Replacements in a Minibinder Against an Apea-like HEPN Domain Protein

The target is an Apea-like HEPN domain-containing protein from Planctomycetaceae bacterium. The sequence used here may be only one domain of it.

Target sequence: MTGYETCTVRDLRRAWIPHKELLSKTYPDGSHTAIRFHRACSWLAEVEKLVSADTGEVKDIDKALVYQWIAFNALYGQWNEDENIPKKDISSWREFNGKIVKLDADKLFKQVLLDNREQVETIFNNQFLSNYFWRDPTELAAKQSRKDFYSSHTWYLAGNWTNILDQLVRRIYLQRCQLIHGAATYNSRENRDSVSLCTEMLDHIVRASMLVYVRYGAYEEWGTMCYAPVK

The binder is a minibinder of 85 residues, a small helical protein.

Starting design: PPELSSDDLEQYTKDEIIEHAAYYLKKMDEDGILGEDDAGMSEEERRAKVAQVALDMLLDEPALAKALENMSEEEILAKLAEALQ

The two are predicted to dock like this:
Amino acid sequence: MTGYETCTVRDLRRAWIPHKELLSKTYPDGSHTAIRFHRACSWLAEVEKLVSADTGEVKDIDKALVYQWIAFNALYGQWNEDENIPKKDISSWREFNGKIVKLDADKLFKQVLLDNREQVETIFNNQFLSNYFWRDPTELAAKQSRKDFYSSHTWYLAGNWTNILDQLVRRIYLQRCQLIHGAATYNSRENRDSVSLCTEMLDHIVRASMLVYVRYGAYEEWGTMCYAPVK
Amino acid sequence: PPELSSDDLEQYTKDEIIEHAAYYLKKMDEDGILGEDDAGMSEEERRAKVAQVALDMLLDEPALAKALENMSEEEILAKLAEALQ
Repeated sequence: MTGYETCTVRDLRRAWIPHKELLSKTYPDGSHTAIRFHRACSWLAEVEKLVSADTGEVKDIDKALVYQWIAFNALYGQWNEDENIPKKDISSWREFNGKIVKLDADKLFKQVLLDNREQVETIFNNQFLSNYFWRDPTELAAKQSRKDFYSSHTWYLAGNWTNILDQLVRRIYLQRCQLIHGAATYNSRENRDSVSLCTEMLDHIVRASMLVYVRYGAYEEWGTMCYAPVK
Repeated sequence: PPELSSDDLEQYTKDEIIEHAAYYLKKMDEDGILGEDDAGMSEEERRAKVAQVALDMLLDEPALAKALENMSEEEILAKLAEALQ
């Protein structure tokens, strides 16, 4: 089985084939797990179209980040049946991250986070990717941003991959929010490196998530889907 | 200090684990992250406060609590205070 960096949508779809028969028997009206997987695959396929065949570079990092996030949302998004609205993003992906890391028998998330530690710590050290610039750009908020960077060293020592992943995803989410709010205005050149780094890391996260999901998650409960399918 | 990871946590001594935590807590303290309500506090009292924060952060991580389980909290605090000098 391929690793997270070399895994393609074609590889993922092929890896899913063995689950189709049993899931069809178990869920004759459609498996929510299969629907999530195939939705994520369709958006990752759009990301792959953005990759230059000649250079391997992503042609449009803004589109790539948005498409990658939609793919990730297909896996983590949940419906709040009591309130009849989607569950909040932050609580939903934290639940997903905890479960996907727990299922990760191949240690793919450990590998992602160790292989890319410099990039992860660069994101944690970026004060513009913290809540303080969205809510309260004070010296205290800037201090809180740097706390994640210093704390990450303890998290890496402890092997707390779930907490590293949660904090990383939160900062990527803020980057994606900034992008959406400025969709009609191109981001400054100073922010382009940050977008590129977030795009790279989210690609690793989504592909690792899909690999764990196809290998160990096909028969798990992932919560009620947003937009339950109709036949 | 070197960037330590969980890959081979058992190959690190308890002193190395504690020194790693103390180093980054000292950086957080120097950066003002650990609070500003220290008026009238001696340097020794401040080091003890930072050592307590470092202990709490270490023991909040189950893998690190396990690695240090044969040490009392007083022993860990003493080593943290020493490393923070």

Structures and outcomes alike are computed: a model predicts each complex and judges its interface, and nothing here is measured in the laboratory.

In the predicted complex, the starting design meets the target through three parts. The first is the loop near its start. There Glu3 lies against the target's Arg117, Leu4 and Leu9 rest on the target's Leu157, Ser6 shares a backbone-to-backbone hydrogen bond with the target's Tyr156, and Asp7 forms a salt bridge with the target's Lys110. The second is the binder's first helix, where His20 and Tyr24 meet the target's His153, while Lys27, Met28 and Asp31 gather around the target's Tyr150. Ile33, just past that helix, sits among the target's Lys143, Arg146 and Lys147. The third part is smaller: Glu61, Ala63 and Leu64 of the binder touch the target near Ala158 and Asn160. Each candidate below is compared with the current lead, which at first is this starting design.

1. The first candidate carries one replacement, alanine 63 to aspartate. If it goes ahead, the current lead is predicted to be matched as a binder of the target, so the lead stays as it is. Position 63 is on the binder's third helix, where the alanine rests on the target's Ala158. The aspartate hardly meets that residue. The small alanine contact was probably worth little, since losing it changes nothing noticeable.

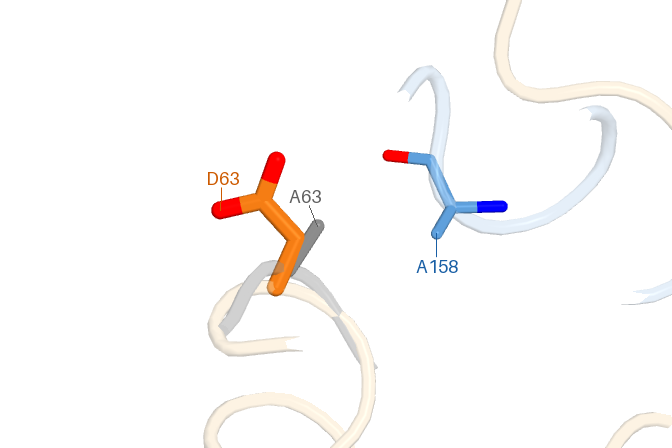
Close-up of alanine 63 to aspartate beside the target's Ala158, with the old side chain in gray, the new one in orange and the target's residue in blue. The close-ups each come from a single predicted structure, whose polar contacts are dashed; the text goes by what most predictions agree on, which may be fewer bonds.

2. The next candidate has histidine 20 to valine. Owing to this replacement, the complex is predicted to weaken greatly, and the lead is kept. In the lead, His20 on the first helix lies against the target's His153 and Leu157. With valine, the model settles on no reliable placement, so new contacts cannot be read. A likely reason is that valine is smaller and lacks the aromatic ring.

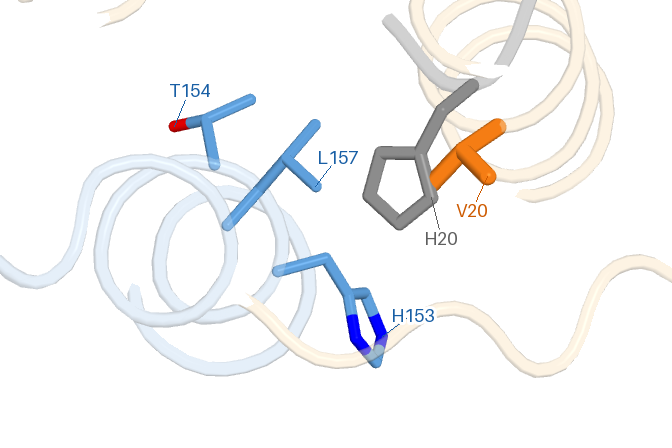
Close-up of histidine 20 to valine, with the target's His153, Thr154 and Leu157.

3. Predicted binding verdict, histidine 20 to serine in the binder: worsened, though less severely than with valine. The lead does not change. Serine is small and polar, and it makes no lasting contact with the target where histidine touched His153 and Leu157. The binder's Asp31 also loses its packing against the target's Tyr150. The missing bulk and ring are again a reasonable explanation, although they do not say why serine fares better than valine.

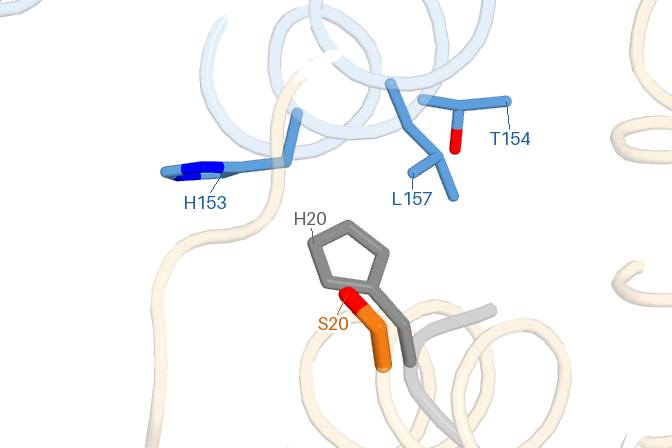
Close-up of histidine 20 to serine, with the target's His153, Thr154 and Leu157.

4. If aspartate 7 to alanine goes ahead, the current lead is predicted to be matched as a binder of the target; the lead is retained. Asp7 sits in the binder's opening loop and forms a salt bridge with the target's Lys110. Alanine has no charge and makes no steady contact there. This salt bridge, then, seems to add little to predicted binding, perhaps because charged groups also interact well with water.

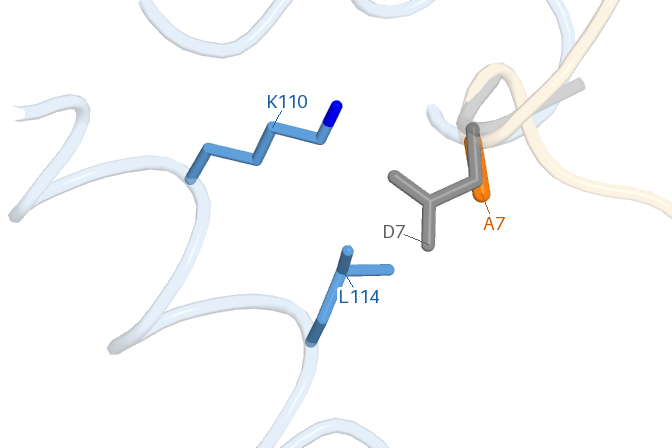
Close-up of aspartate 7 to alanine, with the target's Lys110 and Leu114.

5. Owing to glutamate 61 to aspartate, the complex is predicted to weaken greatly, and the lead stands. In the lead, Glu61 lies in a loop, resting on the target's Ala158 and Asn160 and hydrogen bonding to Asn160. Aspartate keeps the negative charge on a shorter side chain, yet the model finds no trustworthy pose for the candidate. The charge alone is apparently not enough, and the lost length is the likely problem.

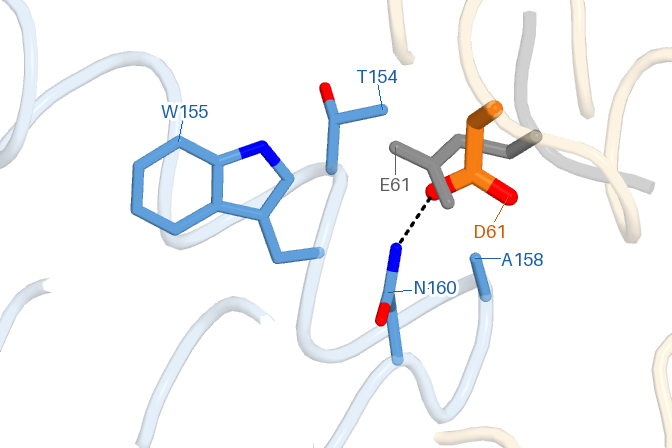
Close-up of glutamate 61 to aspartate, with the target's Thr154, Trp155, Ala158 and Asn160.

6. Predicted binding verdict, isoleucine 33 to lysine in the binder: much worsened. The lead is unchanged. Ile33 follows the first helix and touches four target residues, Lys143, Arg146, Lys147 and Tyr150. Three of those four are positively charged. Lysine brings another positive charge to the same place, and the model offers no dependable pose. Repulsion between like charges, with the loss of a greasy side chain, probably accounts for the result.

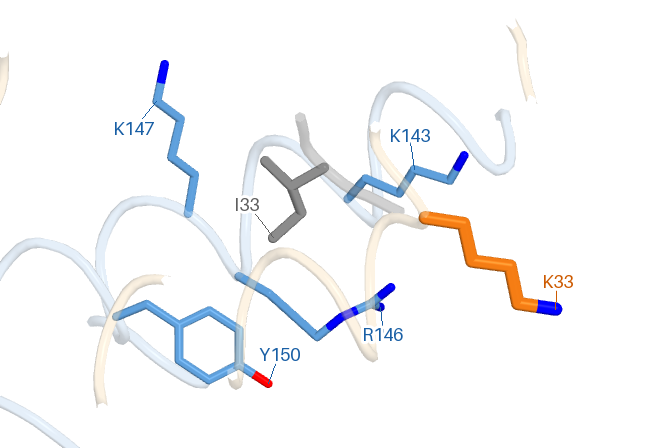
Close-up of isoleucine 33 to lysine, laid onto the earlier design's pose, with the target's Lys143, Arg146, Lys147 and Tyr150.

7. If serine 6 to phenylalanine goes ahead, the current lead is predicted to remain by far the better binder of the target, and it is kept. Ser6 belongs to the opening loop, where its backbone is hydrogen bonded to the backbone of the target's Tyr156. Phenylalanine is much larger, and the model cannot place this candidate with confidence. The likely trouble is bulk: a big ring may not fit where a small side chain did.

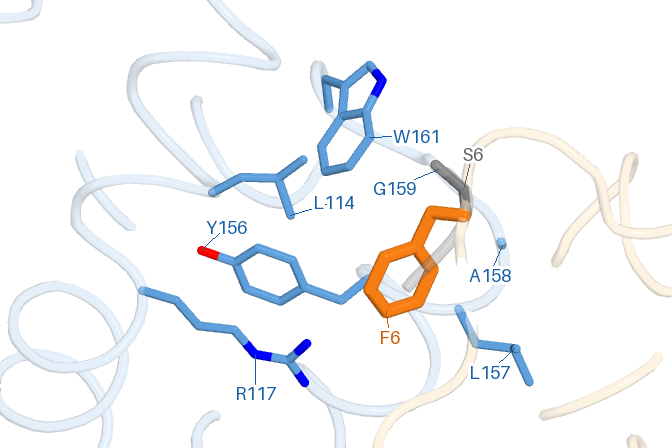
Close-up of serine 6 to phenylalanine, with the target's Leu114, Arg117, Tyr156, Leu157, Ala158, Gly159 and Trp161.

8. Here the same position changes from serine 6 to alanine. Owing to this replacement, the complex is predicted to strengthen, and the candidate becomes the current lead. Alanine is about as small as serine but has no hydroxyl group. The backbone hydrogen bond to the target's Tyr156 remains, and the alanine now also rests against the target's Trp161. A small nonpolar side chain probably suits the neighboring aromatic surface better than a polar one.

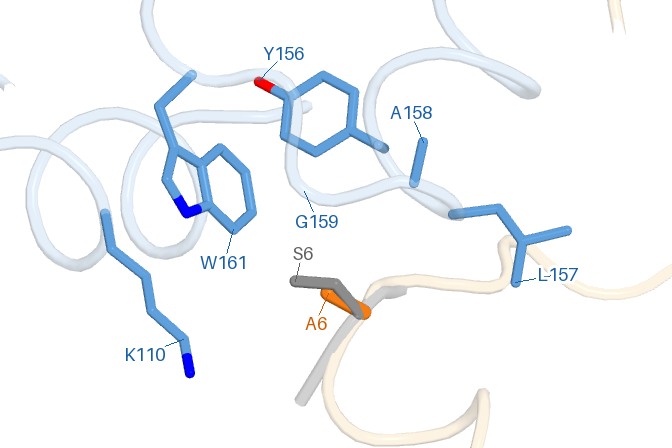
Close-up of serine 6 to alanine, with the target's Lys110, Tyr156, Leu157, Ala158, Gly159 and Trp161.

9. Built on the new lead with Ala6, this candidate has histidine 20 to alanine. Predicted binding verdict for the replacement in the binder: much worsened. The lead remains the design with Ala6. His20 still covers the target's His153 and Leu157 there, whereas the alanine version has no reliable pose. Valine, serine and alanine are all smaller than histidine and have no ring, and all three are predicted to cost binding.

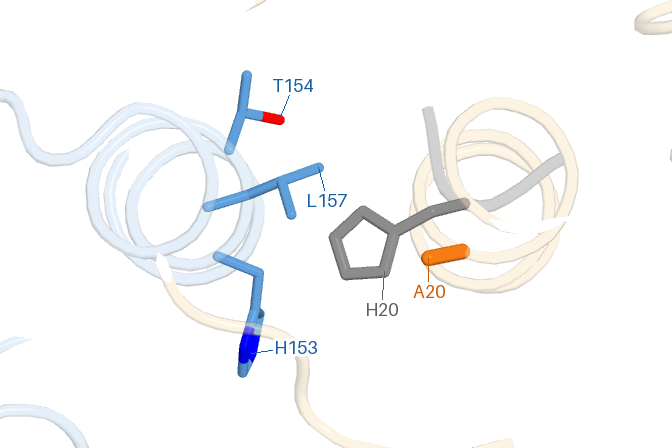
Close-up of histidine 20 to alanine, with the target's His153, Thr154 and Leu157.

10. If glutamate 61 to lysine goes ahead, the current lead is predicted to remain by far the better binder of the target, so it stays. Lysine still rests on the target's Ala158 and Asn160, but the hydrogen bond to Asn160 is gone. Contacts fade elsewhere too: His20 leaves the target's Leu157, Tyr24 loses its hydrogen bond to His153, and Asp31 no longer packs against Tyr150. Reversing the charge probably removes a partner that Asn160 needs.

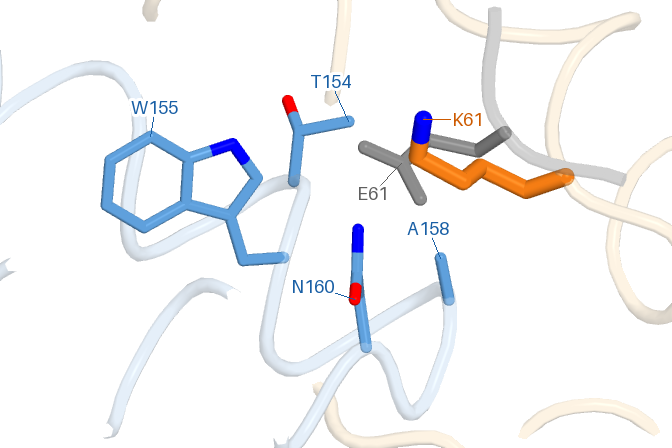
Close-up of glutamate 61 to lysine, with the target's Thr154, Trp155, Ala158 and Asn160.

11. Owing to glutamate 3 to aspartate, the complex is predicted to stay intact, about as strong as before, and the lead is not replaced. In the lead, Glu3 of the opening loop forms a salt bridge with the target's Arg117. Aspartate still lies against Arg117 but without the salt bridge, and its negative charge sits near the target's Glu121. The salt bridge seems to contribute little, as its loss has no clear effect.

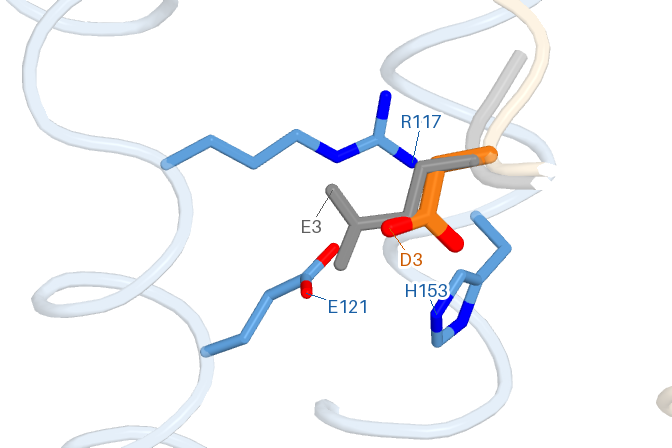
Close-up of glutamate 3 to aspartate, with the target's Arg117, Glu121 and His153.

12. Predicted binding verdict, methionine 28 to glutamine in the binder: worsened. The lead is retained. Met28, on the first helix, touches the target's Tyr150 and Ser151 in the current lead. Glutamine is similar in length but polar, and it keeps only the contact with Tyr150. A greasy side chain is probably the better partner for the tyrosine ring, and the lost touch on Ser151 may add to the cost.

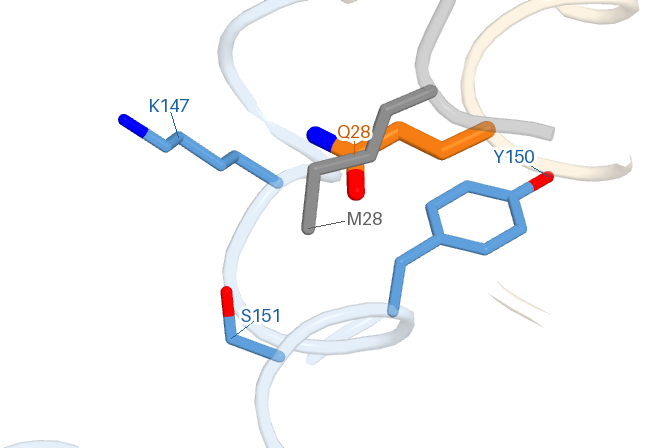
Close-up of methionine 28 to glutamine, with the target's Lys147, Tyr150 and Ser151.

13. If tyrosine 24 to threonine goes ahead, the current lead is predicted to remain by far the better binder of the target, and it is kept. Tyr24 sits on the first helix, both packing against the target's His153 and hydrogen bonding to it. Threonine does neither, touching the target's Tyr150 instead, while the binder's Ile33 loses its contact with Gln144. The loss of the large aromatic side chain is the likeliest cause.

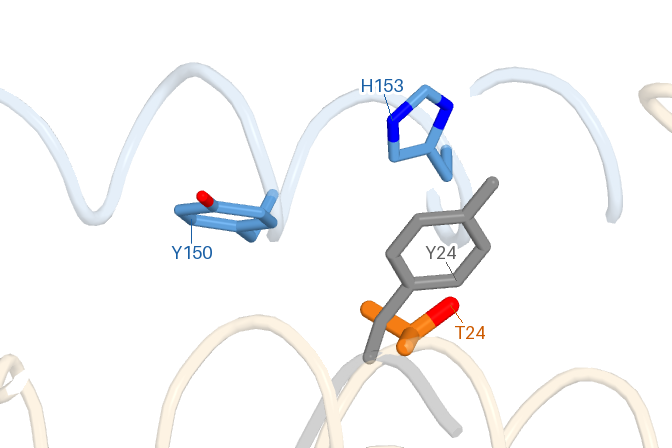
Close-up of tyrosine 24 to threonine, with the target's Tyr150 and His153.

14. The replacement here is alanine 63 to glutamate. Owing to it, the complex is predicted to strengthen, and this candidate becomes the current lead, now with both Ala6 and Glu63. The contacts do not explain the gain. Alanine rested on the target's Ala158, while glutamate hardly meets it. The benefit may come from something the contacts do not show, such as an effect on the binder's own helix, but that is only a possibility.

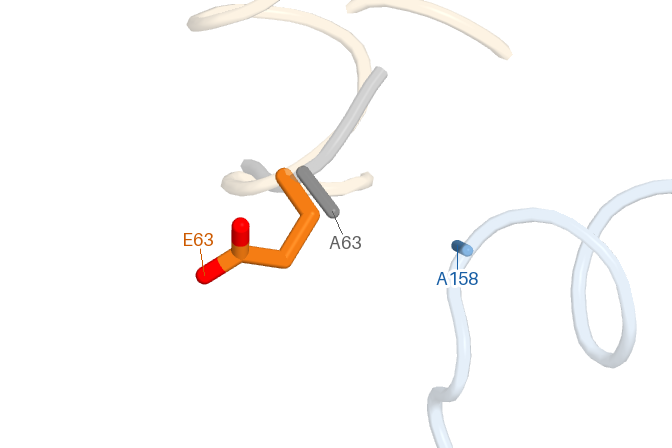
Close-up of alanine 63 to glutamate, with the target's Ala158.

15. Predicted binding verdict, leucine 9 to serine in the binder: worsened. The lead with Ala6 and Glu63 stands. Leu9, in the opening loop, rests on the target's Leu157, and serine hardly reaches it. Nearby contacts shift: backbone hydrogen bonds appear from Leu4 to Arg117 and between Ala6 and Tyr156, and Asp7 packs on Lys110, but Glu3 loses its salt bridge with Arg117 and Ile33 its contact with Gln144. Losing a greasy partner for Leu157 probably outweighs the gains.

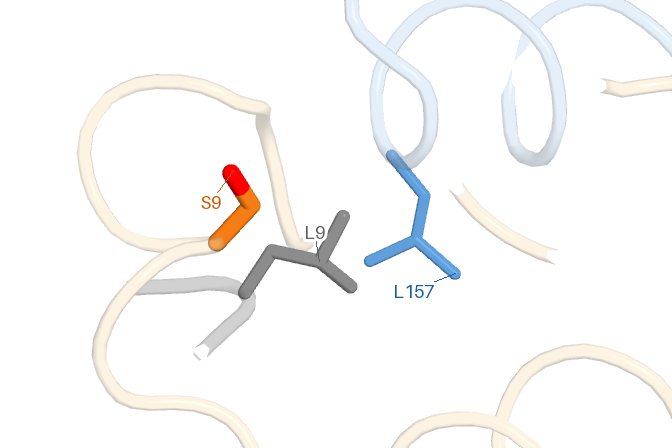
Close-up of leucine 9 to serine, with the target's Leu157.

16. If lysine 27 to methionine goes ahead, the current lead is predicted to be matched as a binder of the target, and it remains in place. Lys27 is on the first helix, lying against the target's Tyr150. Methionine is also long and flexible, and it covers the same tyrosine without a charge. The positive charge therefore appears to matter little here, while the contact itself is preserved.

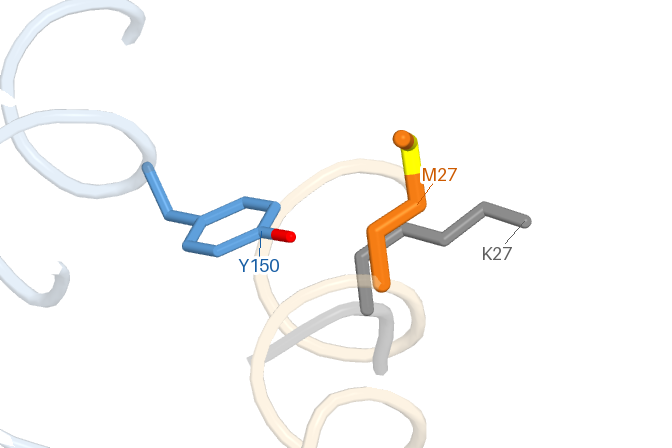
Close-up of lysine 27 to methionine, with the target's Tyr150.

17. Owing to leucine 4 to glutamine, the complex is predicted to weaken greatly, and the lead is unchanged. Leu4, in the opening loop, rests on the target's Leu157. Glutamine loses that contact and comes only marginally near the target's Leu114 and Arg117. The likely reason is polarity: an amide is a poor substitute for a greasy side chain against leucine.

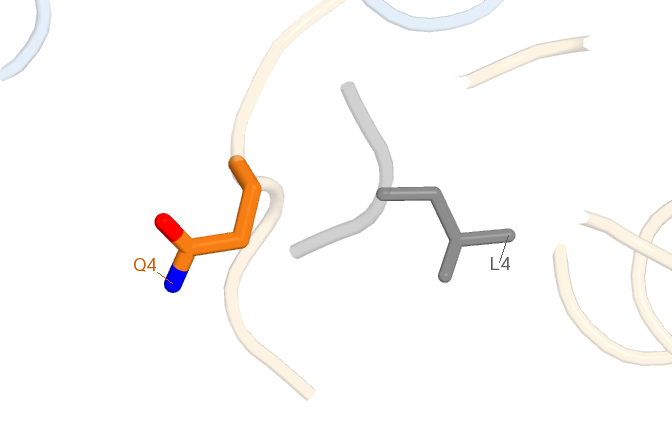
Close-up of leucine 4 to glutamine, with the old binder laid onto the new pose and no target residue close enough to be drawn.

18. This candidate shortens the side chain at position 63, glutamate 63 to aspartate. Predicted binding verdict for the replacement in the binder: much worsened. The lead keeps its glutamate. Both side chains hardly meet the target's Ala158. The candidate even gains backbone hydrogen bonds from Leu4 to Arg117 and between Ala6 and Tyr156, while Ile33 loses its contact with Gln144. These contacts do not account for so large a drop. The charge is the same, so length may matter.

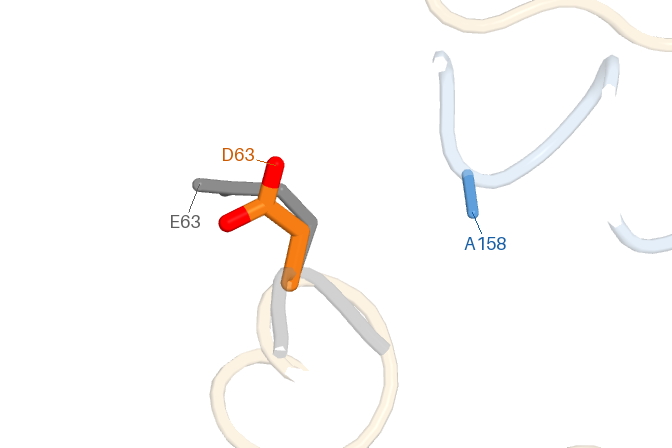
Close-up of glutamate 63 to aspartate, with the target's Ala158.

The overall best is therefore the design with two replacements, serine 6 to alanine and alanine 63 to glutamate. It is predicted to bind far better than the starting design, though whether it truly binds is unknown.

Final design: PPELSADDLEQYTKDEIIEHAAYYLKKMDEDGILGEDDAGMSEEERRAKVAQVALDMLLDEPELAKALENMSEEEILAKLAEALQ

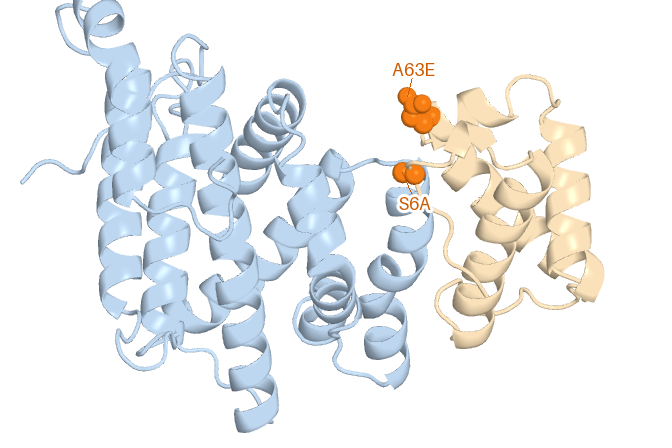
The whole final complex, with the target in pale blue, the binder in pale orange and the side chains that differ from the start shown as orange spheres.

What this target wants from a binder, as far as the predictions show, is a greasy and aromatic core with a few well-placed polar groups. The target's Leu157 favors leucine at binder positions 4 and 9; a polar side chain at either is predicted to cost binding. The target's His153 is met by His20 and Tyr24. Position 20 favors histidine over the smaller valine, serine and alanine, and position 24 favors tyrosine over threonine.

Around the target's Tyr150, methionine is favored over glutamine at position 28, while position 27 accepts either lysine or methionine. Position 33 lies among positive charges on the target, so the predictions favor isoleucine there and advise against lysine. Position 61 favors glutamate, whose length and negative charge both seem to matter beside the target's Asn160, as neither aspartate nor lysine replaces it well.

Position 6 calls for a small side chain, with alanine preferred to serine and phenylalanine to be avoided. Position 63 favors glutamate in the later designs, but its contacts do not say why. Aspartate there is neutral in the starting design and harmful in the last lead, so its effect may depend on the rest of the binder.

Finally, a visible salt bridge is not always a valuable one. Losing those from Asp7 to the target's Lys110 and from Glu3 to Arg117 made no clear difference, each in a single trial. The predictions favor protecting the greasy and aromatic contacts first, and treating these charged pairs at the edge as open to change.